The target is a DUF1488 family protein from Sulfuricurvum sp. Its site is a set of strands and neighboring loops, offering backbone groups for hydrogen bonds alongside aromatic and aliphatic side chains.

Target sequence: MQNRHRLGRKMNIQFNLQGSTPWAVDKGISFIAKVDGNNVTCTVTKEYLTDCDPVNKERSDIDKFNANKYRIQSIAEDKIRNKIFPVIINKSDLK

The starting design is a helical minibinder of 85 residues: SKEELEKKALEFLENTINNWRSIMKERMPKVKQGDEKATKQAISGIEELLKLYKDSLKETKNEELKEKIKSFIKELEEALKKVLQ

Modelled complex:
């Protein structure tokens, strides 16, 4: 592949980096993507976080999320651009 | 605070329900036309939401949030029946 070209980017996707903190719900981490100005809900499952960040069991889900947030956001972006909704990042999305 | 986190969880659930309803409004005409891709997407999406919220219901202690999750699960189950008809 000679170069990476993002021809035909139609969506403006902004992740909630500082203004709206990702937060834990009972089964994972919730966050919002802004897609062309619209809120799209995203969820990272507890199962994903456990497998992608197998550090000691005392690290909270939110700490695991923050340690891996750019990888998580990349997966969410890919799902949004491929119109895979709902945006749920689960164990099958590892790698 | 605990109160603030519960408010955020309720707002997120409402946004999720609205997102899903909007997506299904777009998908259902195609499902009714027999579009195989749209049908698989609808089934897969409903099943992922059902798994997530059935698991969440087991752990949720806030009663208002539990009732909203139960209501959404019922809505998802009815939608699945329609897609499979």

All structures and binding outcomes here are computed, not measured. Each candidate is made from the running best, initially the starting design.

E59N shortens a helix 2 glutamate that rests against target Asp26. Is the binder predicted to hold on any differently?

Result: Not really. Asn59 keeps the contact and adds a hydrogen bond to Asp26, but removing a like charge here seems to matter little. The starting design stays.

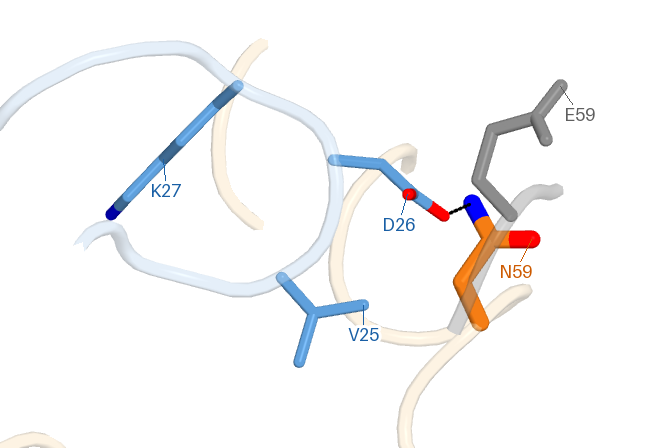
E59N is shown with the old side chain gray, the new one orange, and target Val25, Asp26 and Lys27 blue. Throughout, dashed lines are the polar contacts of just the one model drawn; the text goes by what most predictions agree on, which may be fewer bonds.

I23V trims a helix 1 isoleucine that touches target Phe85. Is predicted binding stronger or weaker?

Result: Neither; about equal. Valine still reaches Phe85, which may explain the tie. The mutation is not kept.

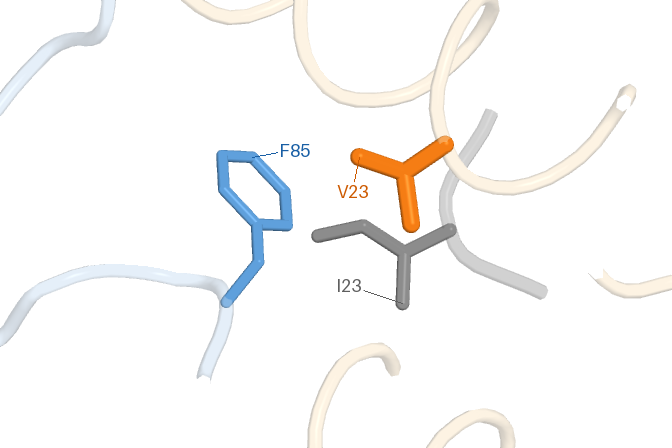
I23V is shown beside target Phe85.

F12S replaces a helix 1 ring lying against target Trp23, Ser30, Phe31, Ile32 and Thr41, while S56A changes a helix 2 contact with target Lys27. How would they change the modelled interaction?

Result: They would weaken it greatly, and the binder has no reliable placement. Losing the ring is a plausible cause, though this pair cannot separate the two effects.

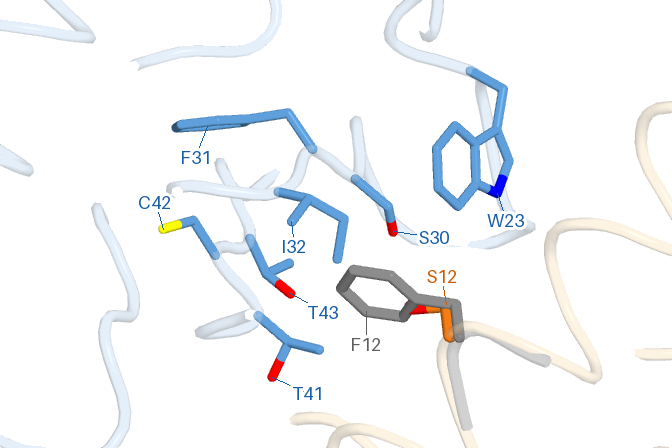
F12S is overlaid on the earlier pose, near target Trp23, Ser30, Ile32 and Thr41.

F12L puts leucine in place of that same ring, and L49M alters a helix 2 contact with target Pro86. Should this candidate be expected to gain binding?

Result: No, it is predicted to lose heavily, with no dependable pose. Both replacements are hydrophobic, so shape probably matters at one or both positions.

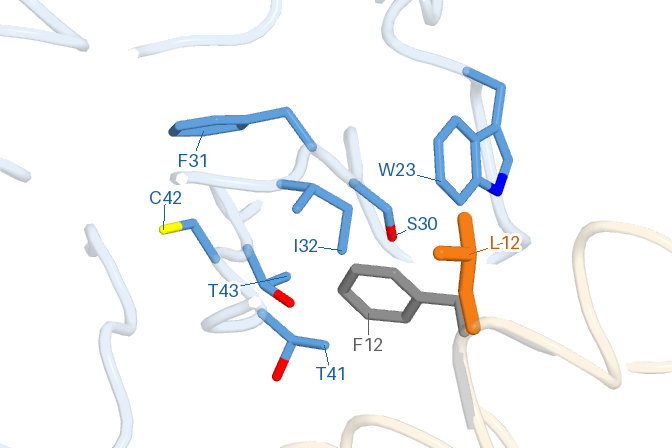
F12L is overlaid on the earlier pose, near target Trp23, Ser30, Ile32 and Thr41.

W20T replaces a helix 1 tryptophan with no consistent target contact, and E48Q neutralizes a helix 2 glutamate that grazes target Pro86, Ile88 and Asn90. Is this a predicted improvement over the running best?

Result: Yes, and both mutations carry forward. Their own contacts are unchanged. Elsewhere, binder Leu5 meets target Pro22, and binder Asn15 hydrogen-bonds to target Thr41 and the Asn39 backbone. Binder Thr16 loses its bond to Thr41, and binder Asp55 leaves target Lys27. Shedding bulk or charge may let the helices settle differently, but neither mutation can be credited alone.

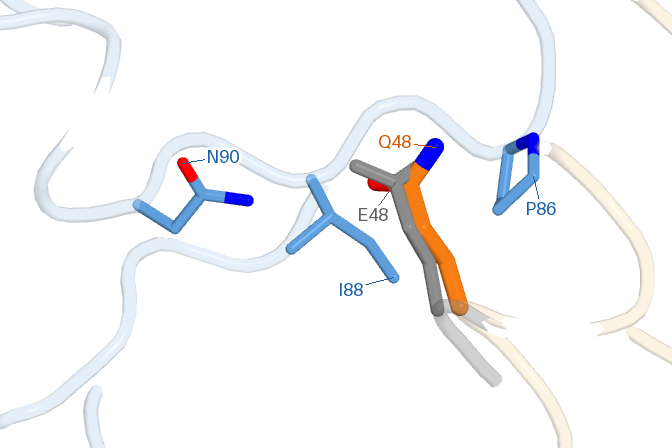
E48Q is shown with target Pro86, Ile88 and Asn90.

I23W enlarges the binder isoleucine that touches target Phe85. Where does its predicted binding land relative to the running best?

Result: Above it, so I23W is kept. Binder Trp23 still meets Phe85, probably offering that ring a broader surface. Binder Gln48 now rests on target Pro86, binder Phe12 trades target Thr41 for Phe31, and binder Arg27 loses a hydrogen bond to the target's Lys83 backbone.

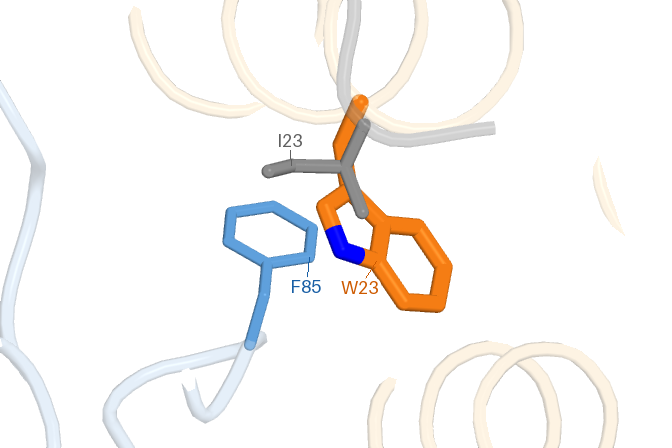
I23W is shown beside target Phe85.

N19L removes a helix 1 amide that hydrogen-bonds to the backbone of target Asn39 and Thr41, and W23V shrinks the binder's new tryptophan. Both original residues touch target Phe85. Does the modelled hold change?

Result: Yes, it weakens sharply, leaving no trustworthy pose. Leucine's side chain cannot make those hydrogen bonds, and valine offers less surface, so both may contribute.

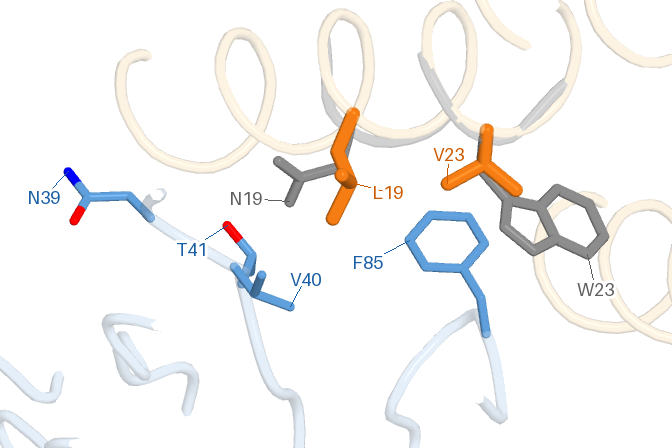
N19L and W23V are overlaid on the earlier pose, near target Asn39, Val40, Thr41 and Phe85.

N15L replaces a helix 1 asparagine that touches target Asn39 and hydrogen-bonds to its backbone and to target Thr41. Is computed binding stronger or weaker?

Result: Stronger, and N15L joins the running best. Leu15 lies against both residues. Binder Phe12 returns from target Phe31 to Thr41, which also gains a contact with binder Thr16 and a hydrogen bond from binder Asn19. Better packing around Thr41 apparently outweighs the lost bonds.

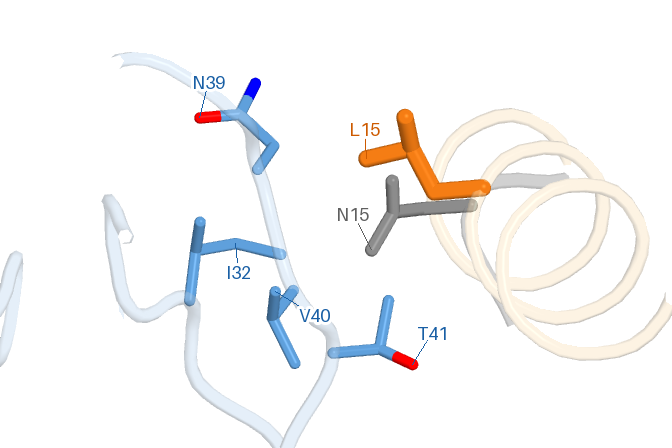
N15L is shown with target Ile32, Asn39, Val40 and Thr41.

K8A cuts back a helix 1 lysine that only brushes target Thr21. How would it change the predicted interaction?

Result: It would weaken it. Alanine brushes Thr21 too, so the contacts do not explain the loss.

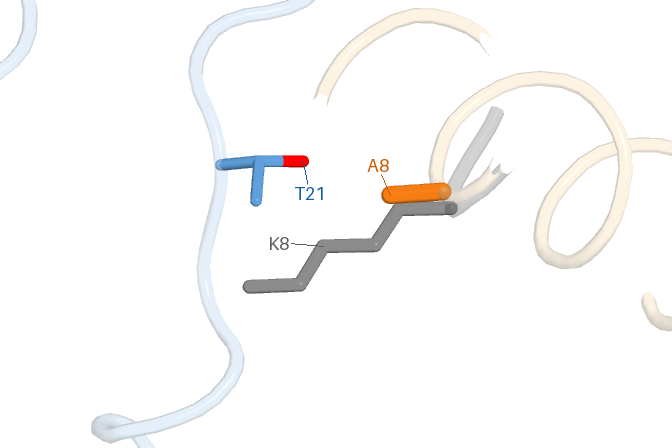
K8A is shown beside target Thr21.

K37Q neutralizes a helix 2 lysine with no lasting contact to the target. Does it count as a predicted gain in binding?

Result: No, it is neutral and is not kept. Glutamine finds no regular partner either, suggesting that this position contributes little.

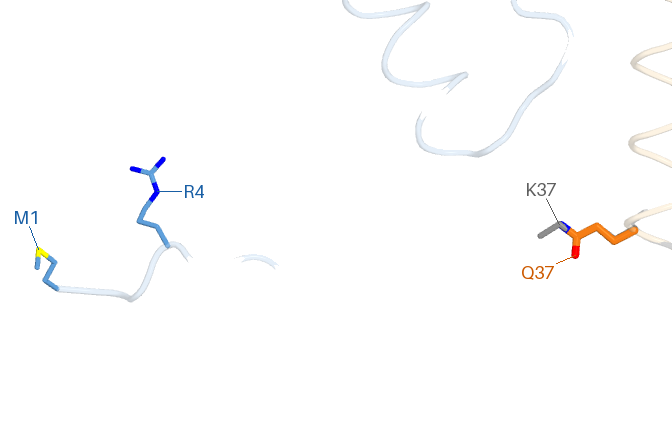
K37Q is shown with target Met1 and Arg4.

G45V adds a side chain to a helix 2 glycine that skims target Phe85 and Pro86. Does modelled binding improve on the running best?

Result: No, it is a large step backward. The binder shifts, Val45 makes no stable target contact, and binder Asn19, Thr20 and Trp23 all lose Phe85. Glycine probably permits a close approach that valine obstructs.

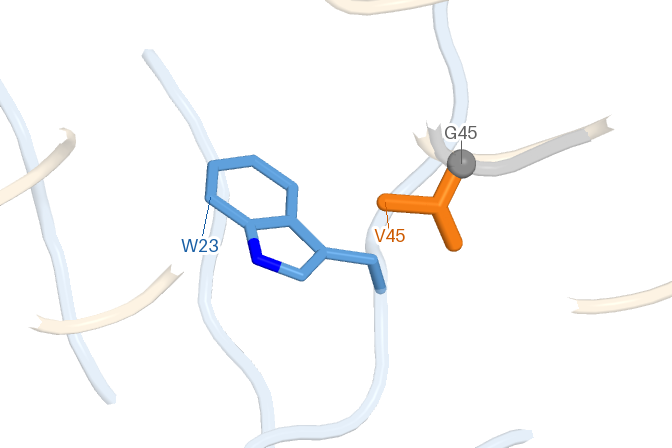
G45V is shown with target Trp23, the old binder overlaid on the new pose.

F12Q substitutes an amide for the ring touching target Trp23, Ser30, Ile32 and Thr41. Where does the prediction place it against the running best?

Result: Far below it. Gln12 retains only Ser30, while binder Leu15 and Thr16 lose their packing on Thr41 and binder Asn19 loses a hydrogen bond to it. The ring seems to seat this whole stretch of helix.

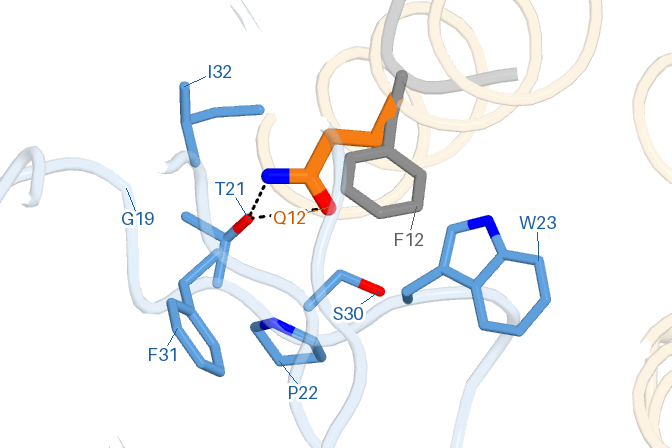
F12Q is shown with target residues including Trp23, Ser30, Phe31 and Ile32.

T20I changes a binder threonine that now sits against target Phe85. Is the binder expected to hold on any differently?

Result: Yes, its predicted hold is much weaker, and its placement becomes uncertain. Isoleucine may fit poorly here, or the hydroxyl may matter. Size alone is an unlikely explanation, since the starting design accommodates tryptophan.

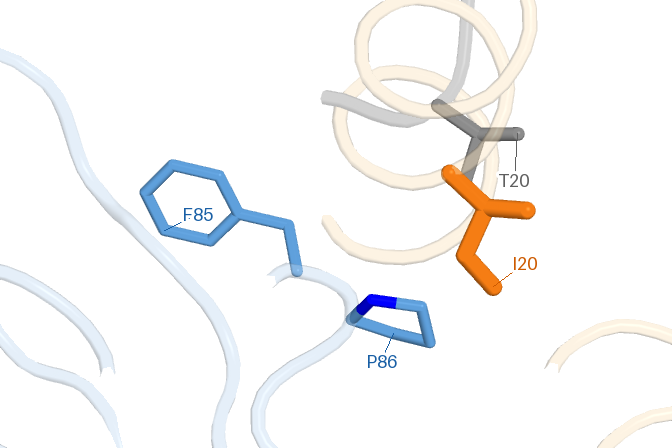
T20I is shown with target Phe85 and Pro86.

N19T replaces the asparagine that touches target Phe85 and hydrogen-bonds to the Asn39 backbone and to both backbone and side chain of Thr41. Stronger or weaker predicted binding?

Result: Weaker. Thr19 keeps the Asn39 bond and Phe85 contact and adds target Val40, but loses the bonds to Thr41. A hydroxyl probably cannot span the partners that an amide can.

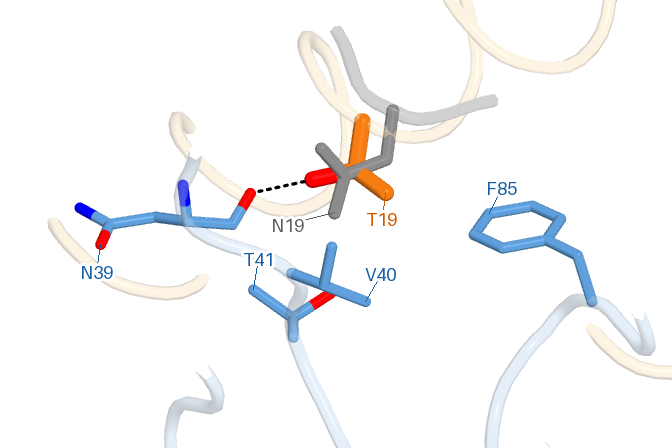
N19T is shown with target Asn39, Val40, Thr41 and Phe85.

F12S, now alone, removes the ring from target Trp23, Ser30, Ile32 and Thr41. What would this do to the computed interaction?

Result: It would weaken it greatly. Ser12 touches only target Trp23, and Thr41 loses its contact with binder Thr16 and a hydrogen bond from binder Asn19. Like glutamine, serine appears unable to replace the broad nonpolar surface.

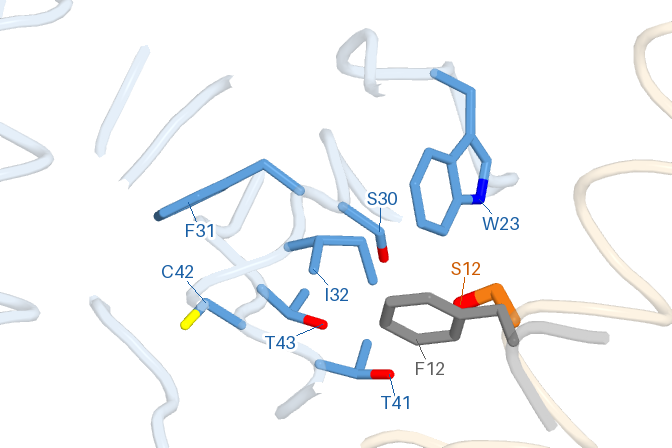
F12S is shown with target residues including Trp23, Ser30, Ile32 and Thr41.

N19S shortens the asparagine that engages target Asn39, Thr41 and Phe85, while Y53R replaces a helix 2 tyrosine resting on target Trp23. Should we expect a gain in binding?

Result: No, a large loss is predicted. Ser19 keeps only Phe85, Arg53 exchanges Trp23 for a salt bridge with target Asp26, and binder Leu15 loses Thr41. The salt bridge seems insufficient to offset the lost hydrogen bonds and packing, though each mutation's share is unknown.

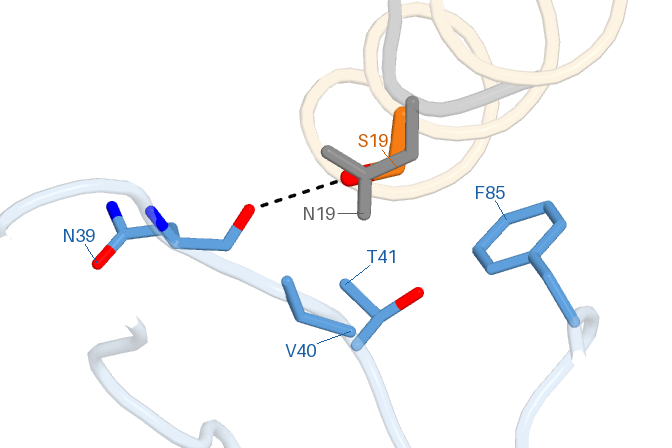
N19S is shown with target Asn39, Val40, Thr41 and Phe85.

L49F and L52I alter two helix 2 leucines, the first touching target Pro86 and the second target Trp23, Thr43 and Ile88. Is this a predicted improvement?

Result: No, it is a major setback, with no reliable pose. Extra bulk at binder position 49 or altered branching at 52 may spoil the fit.

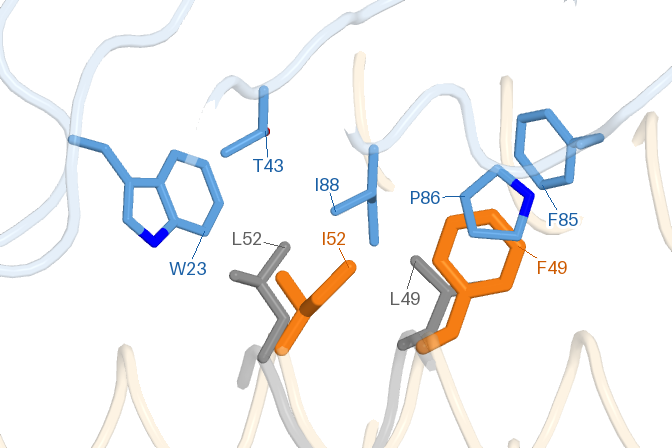
L49F and L52I are overlaid on the earlier pose, near target Trp23, Thr43, Phe85, Pro86 and Ile88.

The best design overall carries N15L, W20T, I23W and E48Q. Its interface is confidently modelled, and it is predicted to bind far better than the start.

Final sequence: SKEELEKKALEFLELTINNTRSWMKERMPKVKQGDEKATKQAISGIEQLLKLYKDSLKETKNEELKEKIKSFIKELEEALKKVLQ

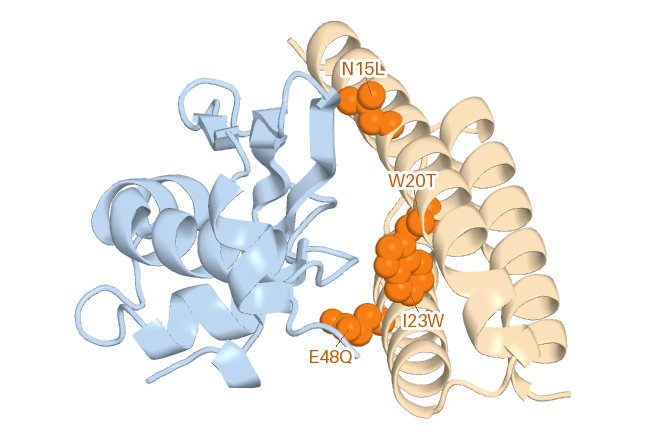
The final complex shows the target in pale blue and the binder in pale orange, with side chains that differ from the start as orange spheres.

Against this target, the predictions favor a binder whose first helix combines nonpolar packing with well-placed hydrogen bonds. Binder Phe12 supplies a ring for the patch around target Trp23 and Ile32, and binder Leu15 covers target Asn39 and Thr41. Binder Asn19 supplies the amide that bonds to that same strand. Around target Phe85, the favored binder residues are a large aromatic at 23, threonine at 20 and glycine at 45.

On helix 2, the predictions favor keeping Gln48 and Leu49 against target Pro86, and Leu52 and Tyr53 against target Trp23, although these positions are tested only in paired mutations. They disfavor polar replacements at binder position 12, loss of the amide at 19, isoleucine at 20, added bulk at 45 and, for unclear reasons, alanine at 8.